# Mutating a nanobody against a GP-PDE domain-containing protein

Our target was a GP-PDE domain-containing protein from Proteiniclasticum.

Target sequence: MSSMEVFNMKIIAHRGFSGKYPENTLLAFEKAVEASSDAIELDVQLTKDGTLVLFHDDTFNRLIQTEGFLLDHTWTDLEQYQIRKRLFNRTVYAPILSLESYFNWAQDRDIMTVIELKNNLRSHEGMEEKLVSLTKKFKLEHRVIFSSFQKDSVLKLKALDPLIPCAYITKLRKEEDLSWIESAQIEFIHPKFTSLWPWNIAKLKKLGVRISPWTVNHPLFMWYLLHIPNLYGMITDRPDRLKKVLQRKRKT

Starting nanobody, numbered sequentially along the chain: QVQLQESGGGLVQPGGSLRLSCAASGLRFYLYDMGWFRQAPGKEREFVAMINHIGSSTDYADSVKGRFTISRDNGKNTVYLQMDSLKPEDTAVYYCAAGFLFTAKDLRRGEYDSWGQGTQVTVSS

All the structures and changes in binding you will meet here were predicted, not measured.

## I54L, S56Q and F100A

The first mutant combined I54L, S56Q and F100A, and its predicted binding was far weaker than that of our baseline, the starting nanobody. In CDR2, I54 had rested against target E141 and H142, while S56 only grazed H142. In CDR3, F100 had packed against target F188, R210 and Y232. The mutant could not be placed reliably. Losing that large ring was a plausible cause, though the mutations were not separated.

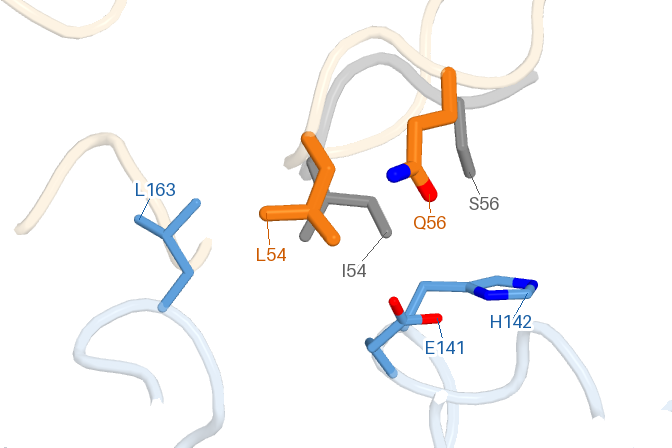
I54L and S56Q are overlaid on the earlier pose near target E141, H142 and L163, with old side chains gray, new ones orange and target residues blue. Dashes in these pictures mark polar contacts in a single prediction; the text follows the consensus of the predictions, so the two can differ.

## R28Y, K105H and D113N

With R28Y, K105H and D113N, predicted binding was also much weaker. R28, in CDR1, had hydrogen-bonded to the target backbone at I186 and G208. In CDR3, K105 had formed a salt bridge with target D38, and D113 had lightly brushed target N8. Several charges went at once, and with no dependable pose we could not tell which mattered.

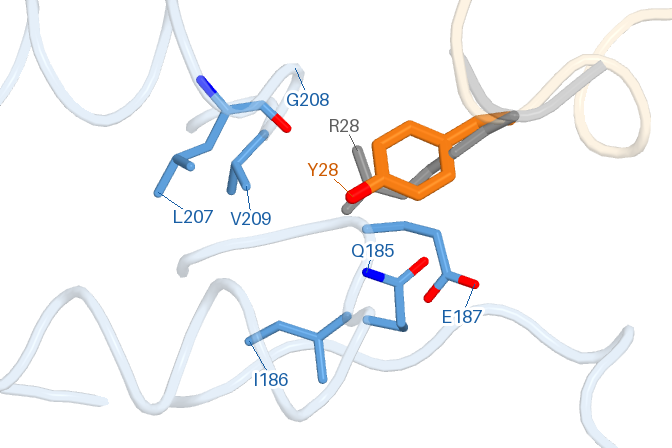
R28Y is overlaid on the earlier pose beside target Q185, I186, E187 and G208.

## H53R and I54L

The CDR2 pair H53R and I54L gave stronger predicted binding. H53 had packed against target H142 and hydrogen-bonded to its backbone. The longer arginine bonded instead to the backbone of target E141 and L163, while L54 kept the isoleucine's contacts and added L163.

CDR3 adjusted too. L101 gained packing with target Y232, and A104 a backbone hydrogen bond to target D110. F102 picked up target N8 but lost M112 and its backbone bond to K10. Longer reach in CDR2 may have helped, although the credit belonged to the pair. This mutant became the baseline.

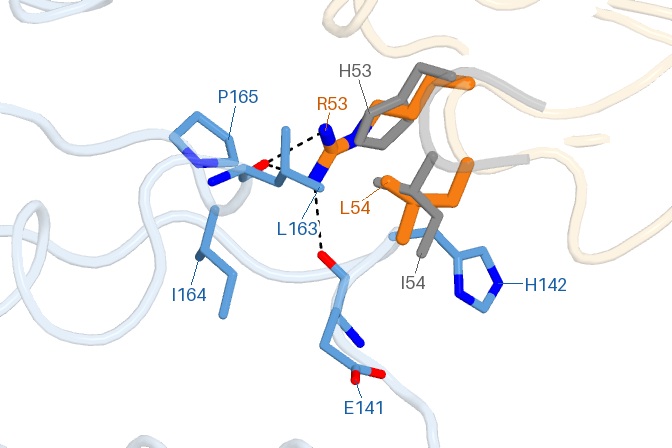
H53R and I54L are shown with target E141, H142 and L163.

## Y30R and Y32L

Next came Y30R and Y32L in CDR1, and predicted binding weakened sharply. Y30 had packed against target L163 and hydrogen-bonded to E187, while Y32 had bonded to target R210. Now R30 bonded to target Q185, L32 had no lasting partner, and the pose shifted, pulling CDR2 away from target E141. The tyrosines seemed to help set the nanobody's orientation.

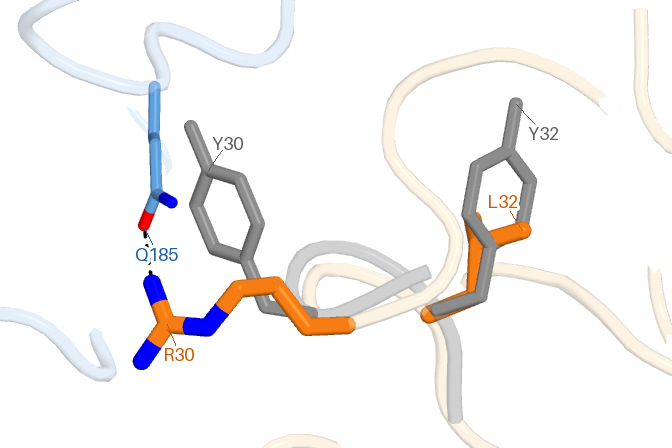
Y30R and Y32L are shown with target Q185, the old binder laid onto the new pose.

## S56N and K105N

Predicted binding was weaker for S56N with K105N. Position 56 lost its faint touch on target H142. N105 kept the lysine's backbone hydrogen bond to target D110 and added packing and further hydrogen bonding there. Notice that the extra contacts did not explain the result. Removing a positive charge near an acidic residue was one possible cost.

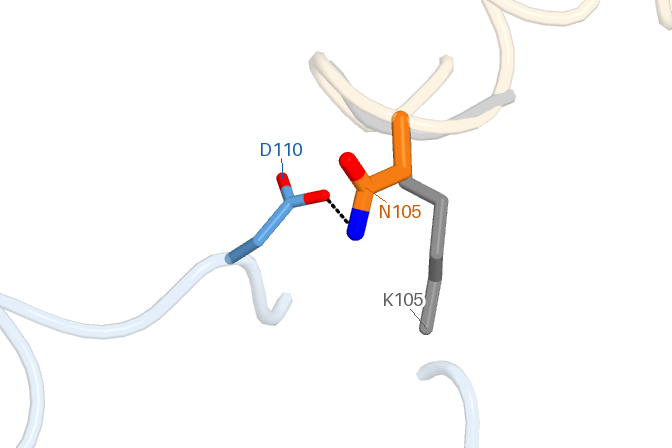
K105N is shown beside target D110.

## Y30V, Y32F and F100L

Combining Y30V, Y32F and F100L made predicted binding far weaker. Valine and phenylalanine lack the hydroxyls that could hydrogen-bond to target E187 and R210, and leucine offers less surface than F100 had laid against target F188, R210 and Y232. Any of these losses could have contributed, and no reliable pose emerged.

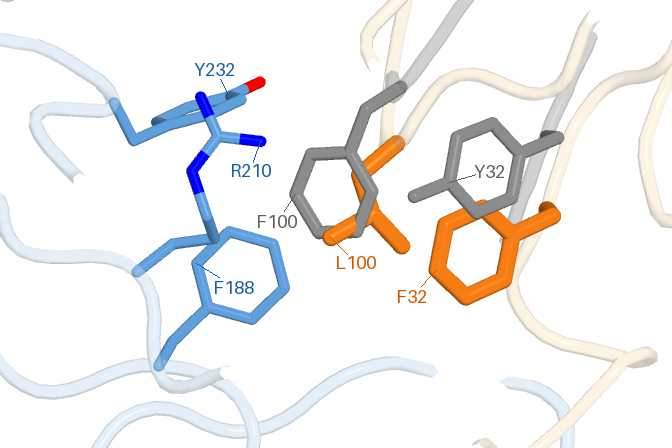
F100L and Y32F are shown with target F188, R210 and Y232.

## F100L, T103G and K105R

The CDR3 mutant F100L, T103G and K105R had weaker predicted binding. L100 still reached target F188 and R210, but no longer Y232. T103 had only skimmed the target, whereas G103 formed a backbone-to-backbone bond with target H142. R105 lost the bond to target D110. As the pose shifted, F102 moved onto target M112, I145 and F188, while L101 left I145 and P165. A smaller residue at 100 and a flexible glycine may have let the loop settle less favorably.

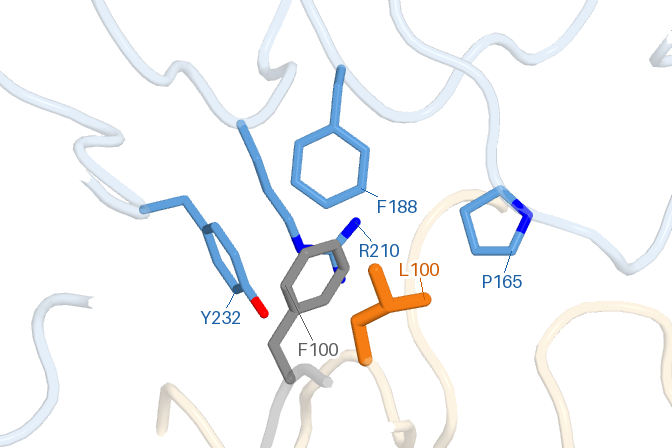
F100L is shown among target P165, F188, R210 and Y232.

## R53H, K105R and D106L

R53H, K105R and D106L together weakened predicted binding. Back at histidine, position 53 merely packed against target H142, giving up the backbone bonds to E141 and L163. R105 kept the backbone bond to target D110. In CDR3, D106 had formed a salt bridge with target K10 while sitting close to the like charge of D38, and leucine removed both attraction and repulsion. The lost polar contacts probably outweighed that relief.

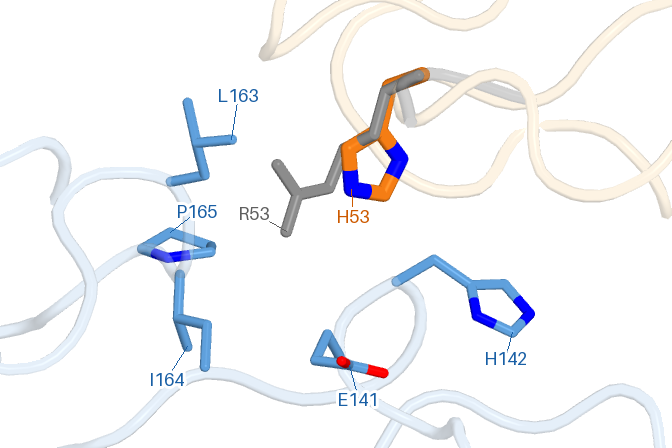
R53H is shown with target E141, H142 and L163.

## R53K and F100M

What about R53K and F100M? Predicted binding was much weaker, with no trustworthy pose. Lysine keeps the charge but lacks the broad, hydrogen-bonding head with which arginine had reached target E141 and L163. Methionine stays hydrophobic but offers no flat ring to target F188 and Y232. Shape probably mattered at one or both positions.

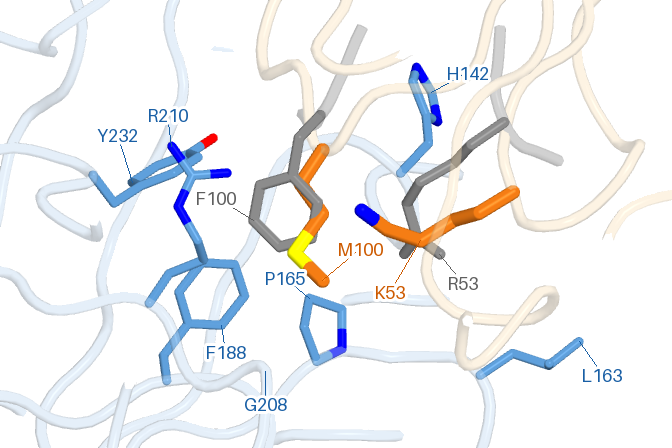
F100M and R53K are shown with target H142, L163, F188, R210 and Y232.

## Y32D

On its own, Y32D left predicted binding far weaker. The tyrosine's hydrogen bond to target R210 became a salt bridge, which sounds attractive. But the pose shifted, and Y30 lost both target L163 and E187. Aspartate is much shorter than tyrosine, so reaching the same partner may have drawn CDR1 out of place.

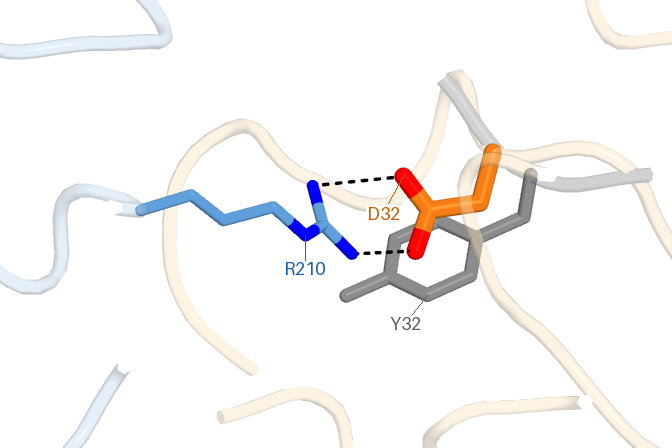
Y32D is shown beside target R210.

## R28D, Y30E and L101R

For R28D, Y30E and L101R, predicted binding fell far below the baseline. R28 and Y30 had both contacted target E187, so the new acids risked repulsion. L101, in CDR3, had nestled among target M112, I145, P165, F188 and Y232, a largely hydrophobic setting ill suited to a charge. These remained inferences, since the mutant had no dependable placement.

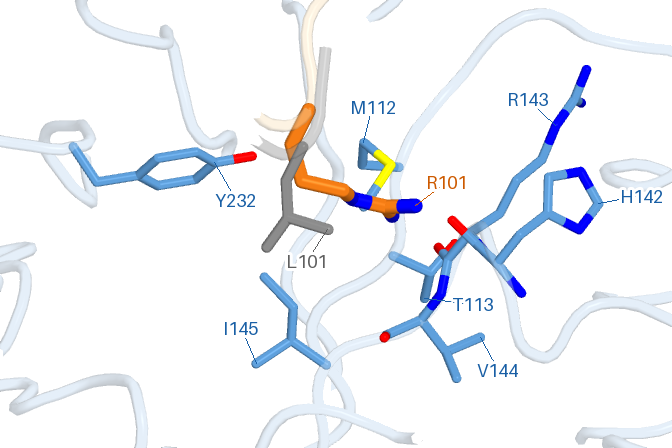
L101R is overlaid on the earlier pose near target M112, I145 and Y232.

## T103K, K105Y and E111N

With T103K, K105Y and E111N in CDR3, predicted binding grew stronger. Where threonine had made only glancing contact, K103 packed against target D38 and D110 and formed a salt bridge with D38. Y105 kept the backbone bond to D110. N111 traded the glutamate's light touch on target N8 for packing against F7, while L101 lost target P165. A lysine between acidic residues was an appealing explanation, but it was never tested alone. All three mutations entered the baseline.

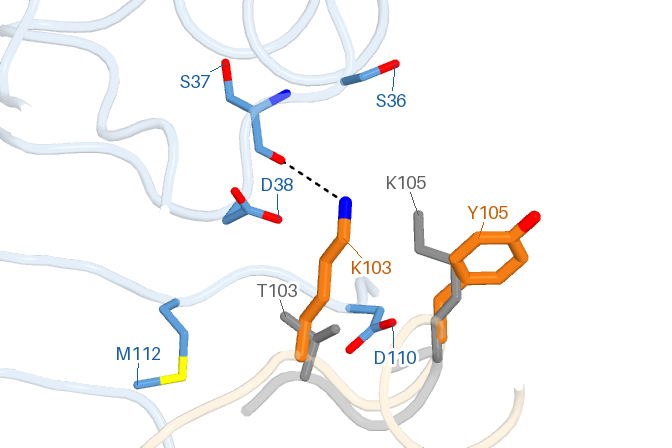
T103K and K105Y are shown with target D38, D110 and M112.

## R28N, F102D and D113N

Predicted binding became much weaker with R28N, F102D and D113N. R28 had contacted target I186 and E187, F102 had packed against target N8 and K10, and D113 had hydrogen-bonded to N8. The new aspartate might have paired with K10, but it also added negative charge to a loop facing target D38 and D110. No reliable pose was available to settle the cause.

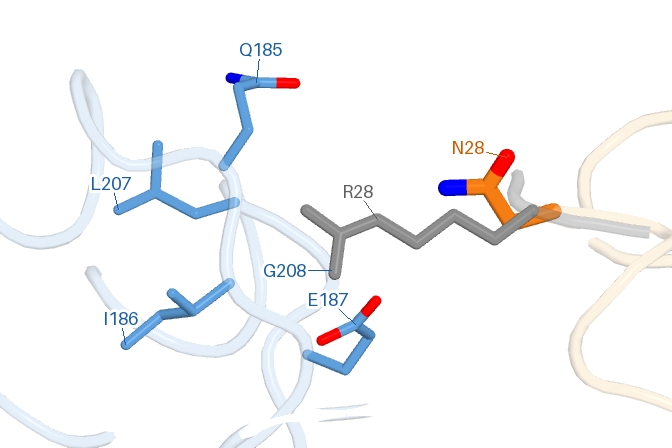
R28N is overlaid on the earlier pose near target Q185, I186 and E187.

## R53F, K103N and N111Y

R53F, K103N and N111Y produced a large drop in predicted binding. The nanobody took a different pose, with F53 against target R210 and Y232, far from the arginine's partners E141 and L163. N103 and Y111 made no persistent contact, so the salt bridge to target D38 and the packing on F7 were gone. Removing polar anchors from both CDR2 and CDR3 probably allowed the move.

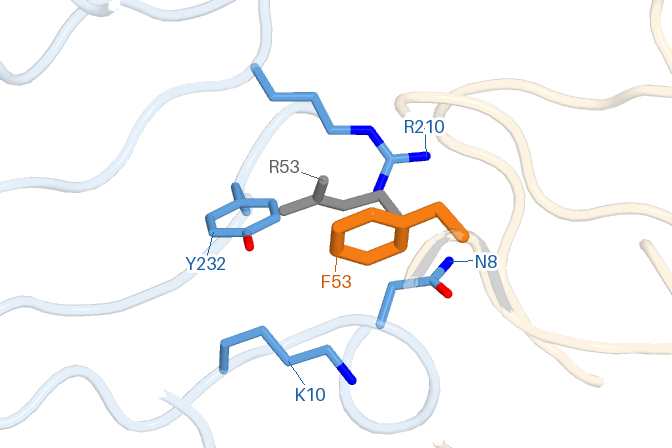
R53F is shown with target R210 and Y232, the old binder laid onto the new pose.

## F102S

The single mutation F102S strengthened predicted binding. Phenylalanine had leaned on target N8 and K10, both polar. Serine hydrogen-bonded to K10, and neighboring L101 regained target P165. Here we could credit one mutation: a small, uncharged polar residue apparently suited this spot and may have let the leucine sit better. We carried it into the baseline.

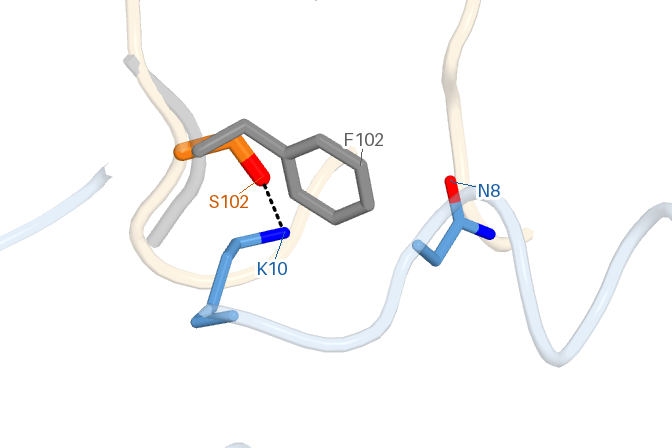
F102S is shown with target N8 and K10.

## R28P

R28P left predicted binding about the same. Arginine had hydrogen-bonded to the target backbone at Q185 and I186, and proline made no lasting contact. Those bonds apparently contributed little overall, or proline compensated by stiffening CDR1. The baseline kept R28.

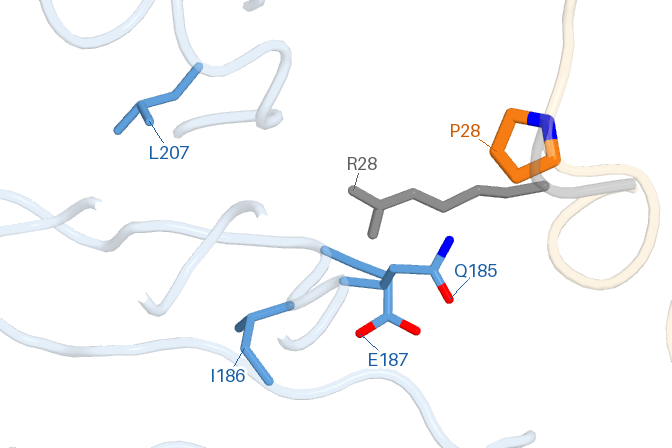
R28P is shown near target Q185, I186 and E187.

## N52R, A104Y and Y105A

With N52R, A104Y and Y105A, predicted binding was weaker. In CDR2, N52 had grazed target H142, and arginine added only a slight touch on R143. Positions 104 and 105 kept their backbone bonds to target D110, but S102 lost its bond to target K10, and R28 its bond to Q185. The added bulk may have nudged the loops, though the contacts offered no clear cause.

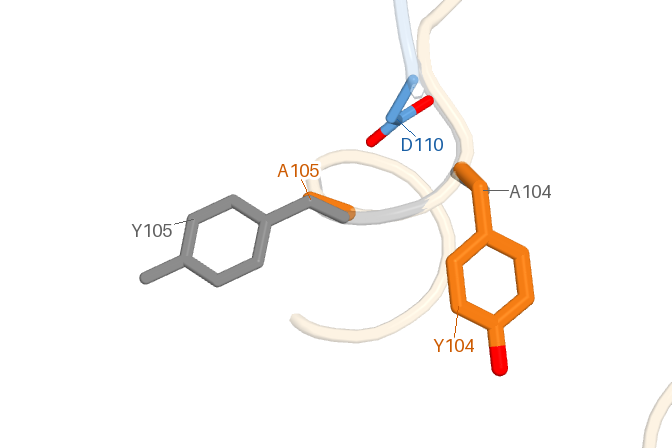
A104Y and Y105A are shown beside target D110.

## What this target wants from a binder

The best design carried H53R, I54L, F102S, T103K, K105Y and E111N. Its predicted binding was far stronger than the starting nanobody's, and its interface was modelled with confidence.

Final sequence: QVQLQESGGGLVQPGGSLRLSCAASGLRFYLYDMGWFRQAPGKEREFVAMINRLGSSTDYADSVKGRFTISRDNGKNTVYLQMDSLKPEDTAVYYCAAGFLSKAYDLRRGNYDSWGQGTQVTVSS

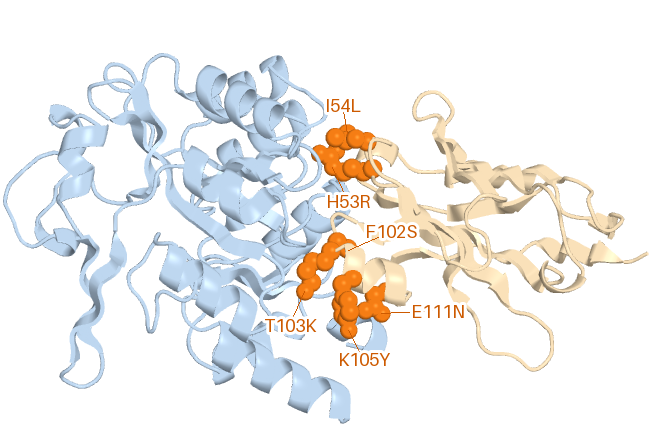
The final complex is shown with the target pale blue, the binder pale orange and side chains that differ from the start as orange spheres.

So, what did the predictions favor? At the center, they favored an aromatic F100 and a hydrophobic L101 against the target patch of M112, P165, F188 and Y232. Further along CDR3, they favored small, polar S102 by target K10 and positive K103 by D38 and D110. Binder positions 104 and 105 held D110 through their backbone.

In CDR1, the predictions favored tyrosines at 30 and 32, reaching target E187 and R210, with L31 against P165, while position 28 tolerated proline. In CDR2, they favored arginine at 53 for backbone bonds to target E141 and L163, with leucine packing beside it at 54.

They argued against shrinking F100, charging L101, replacing R53 or putting acids near target E187, although those mutations always came with others. The firmest warning was Y32D: a new salt bridge came with far weaker predicted binding when the surrounding contacts slipped.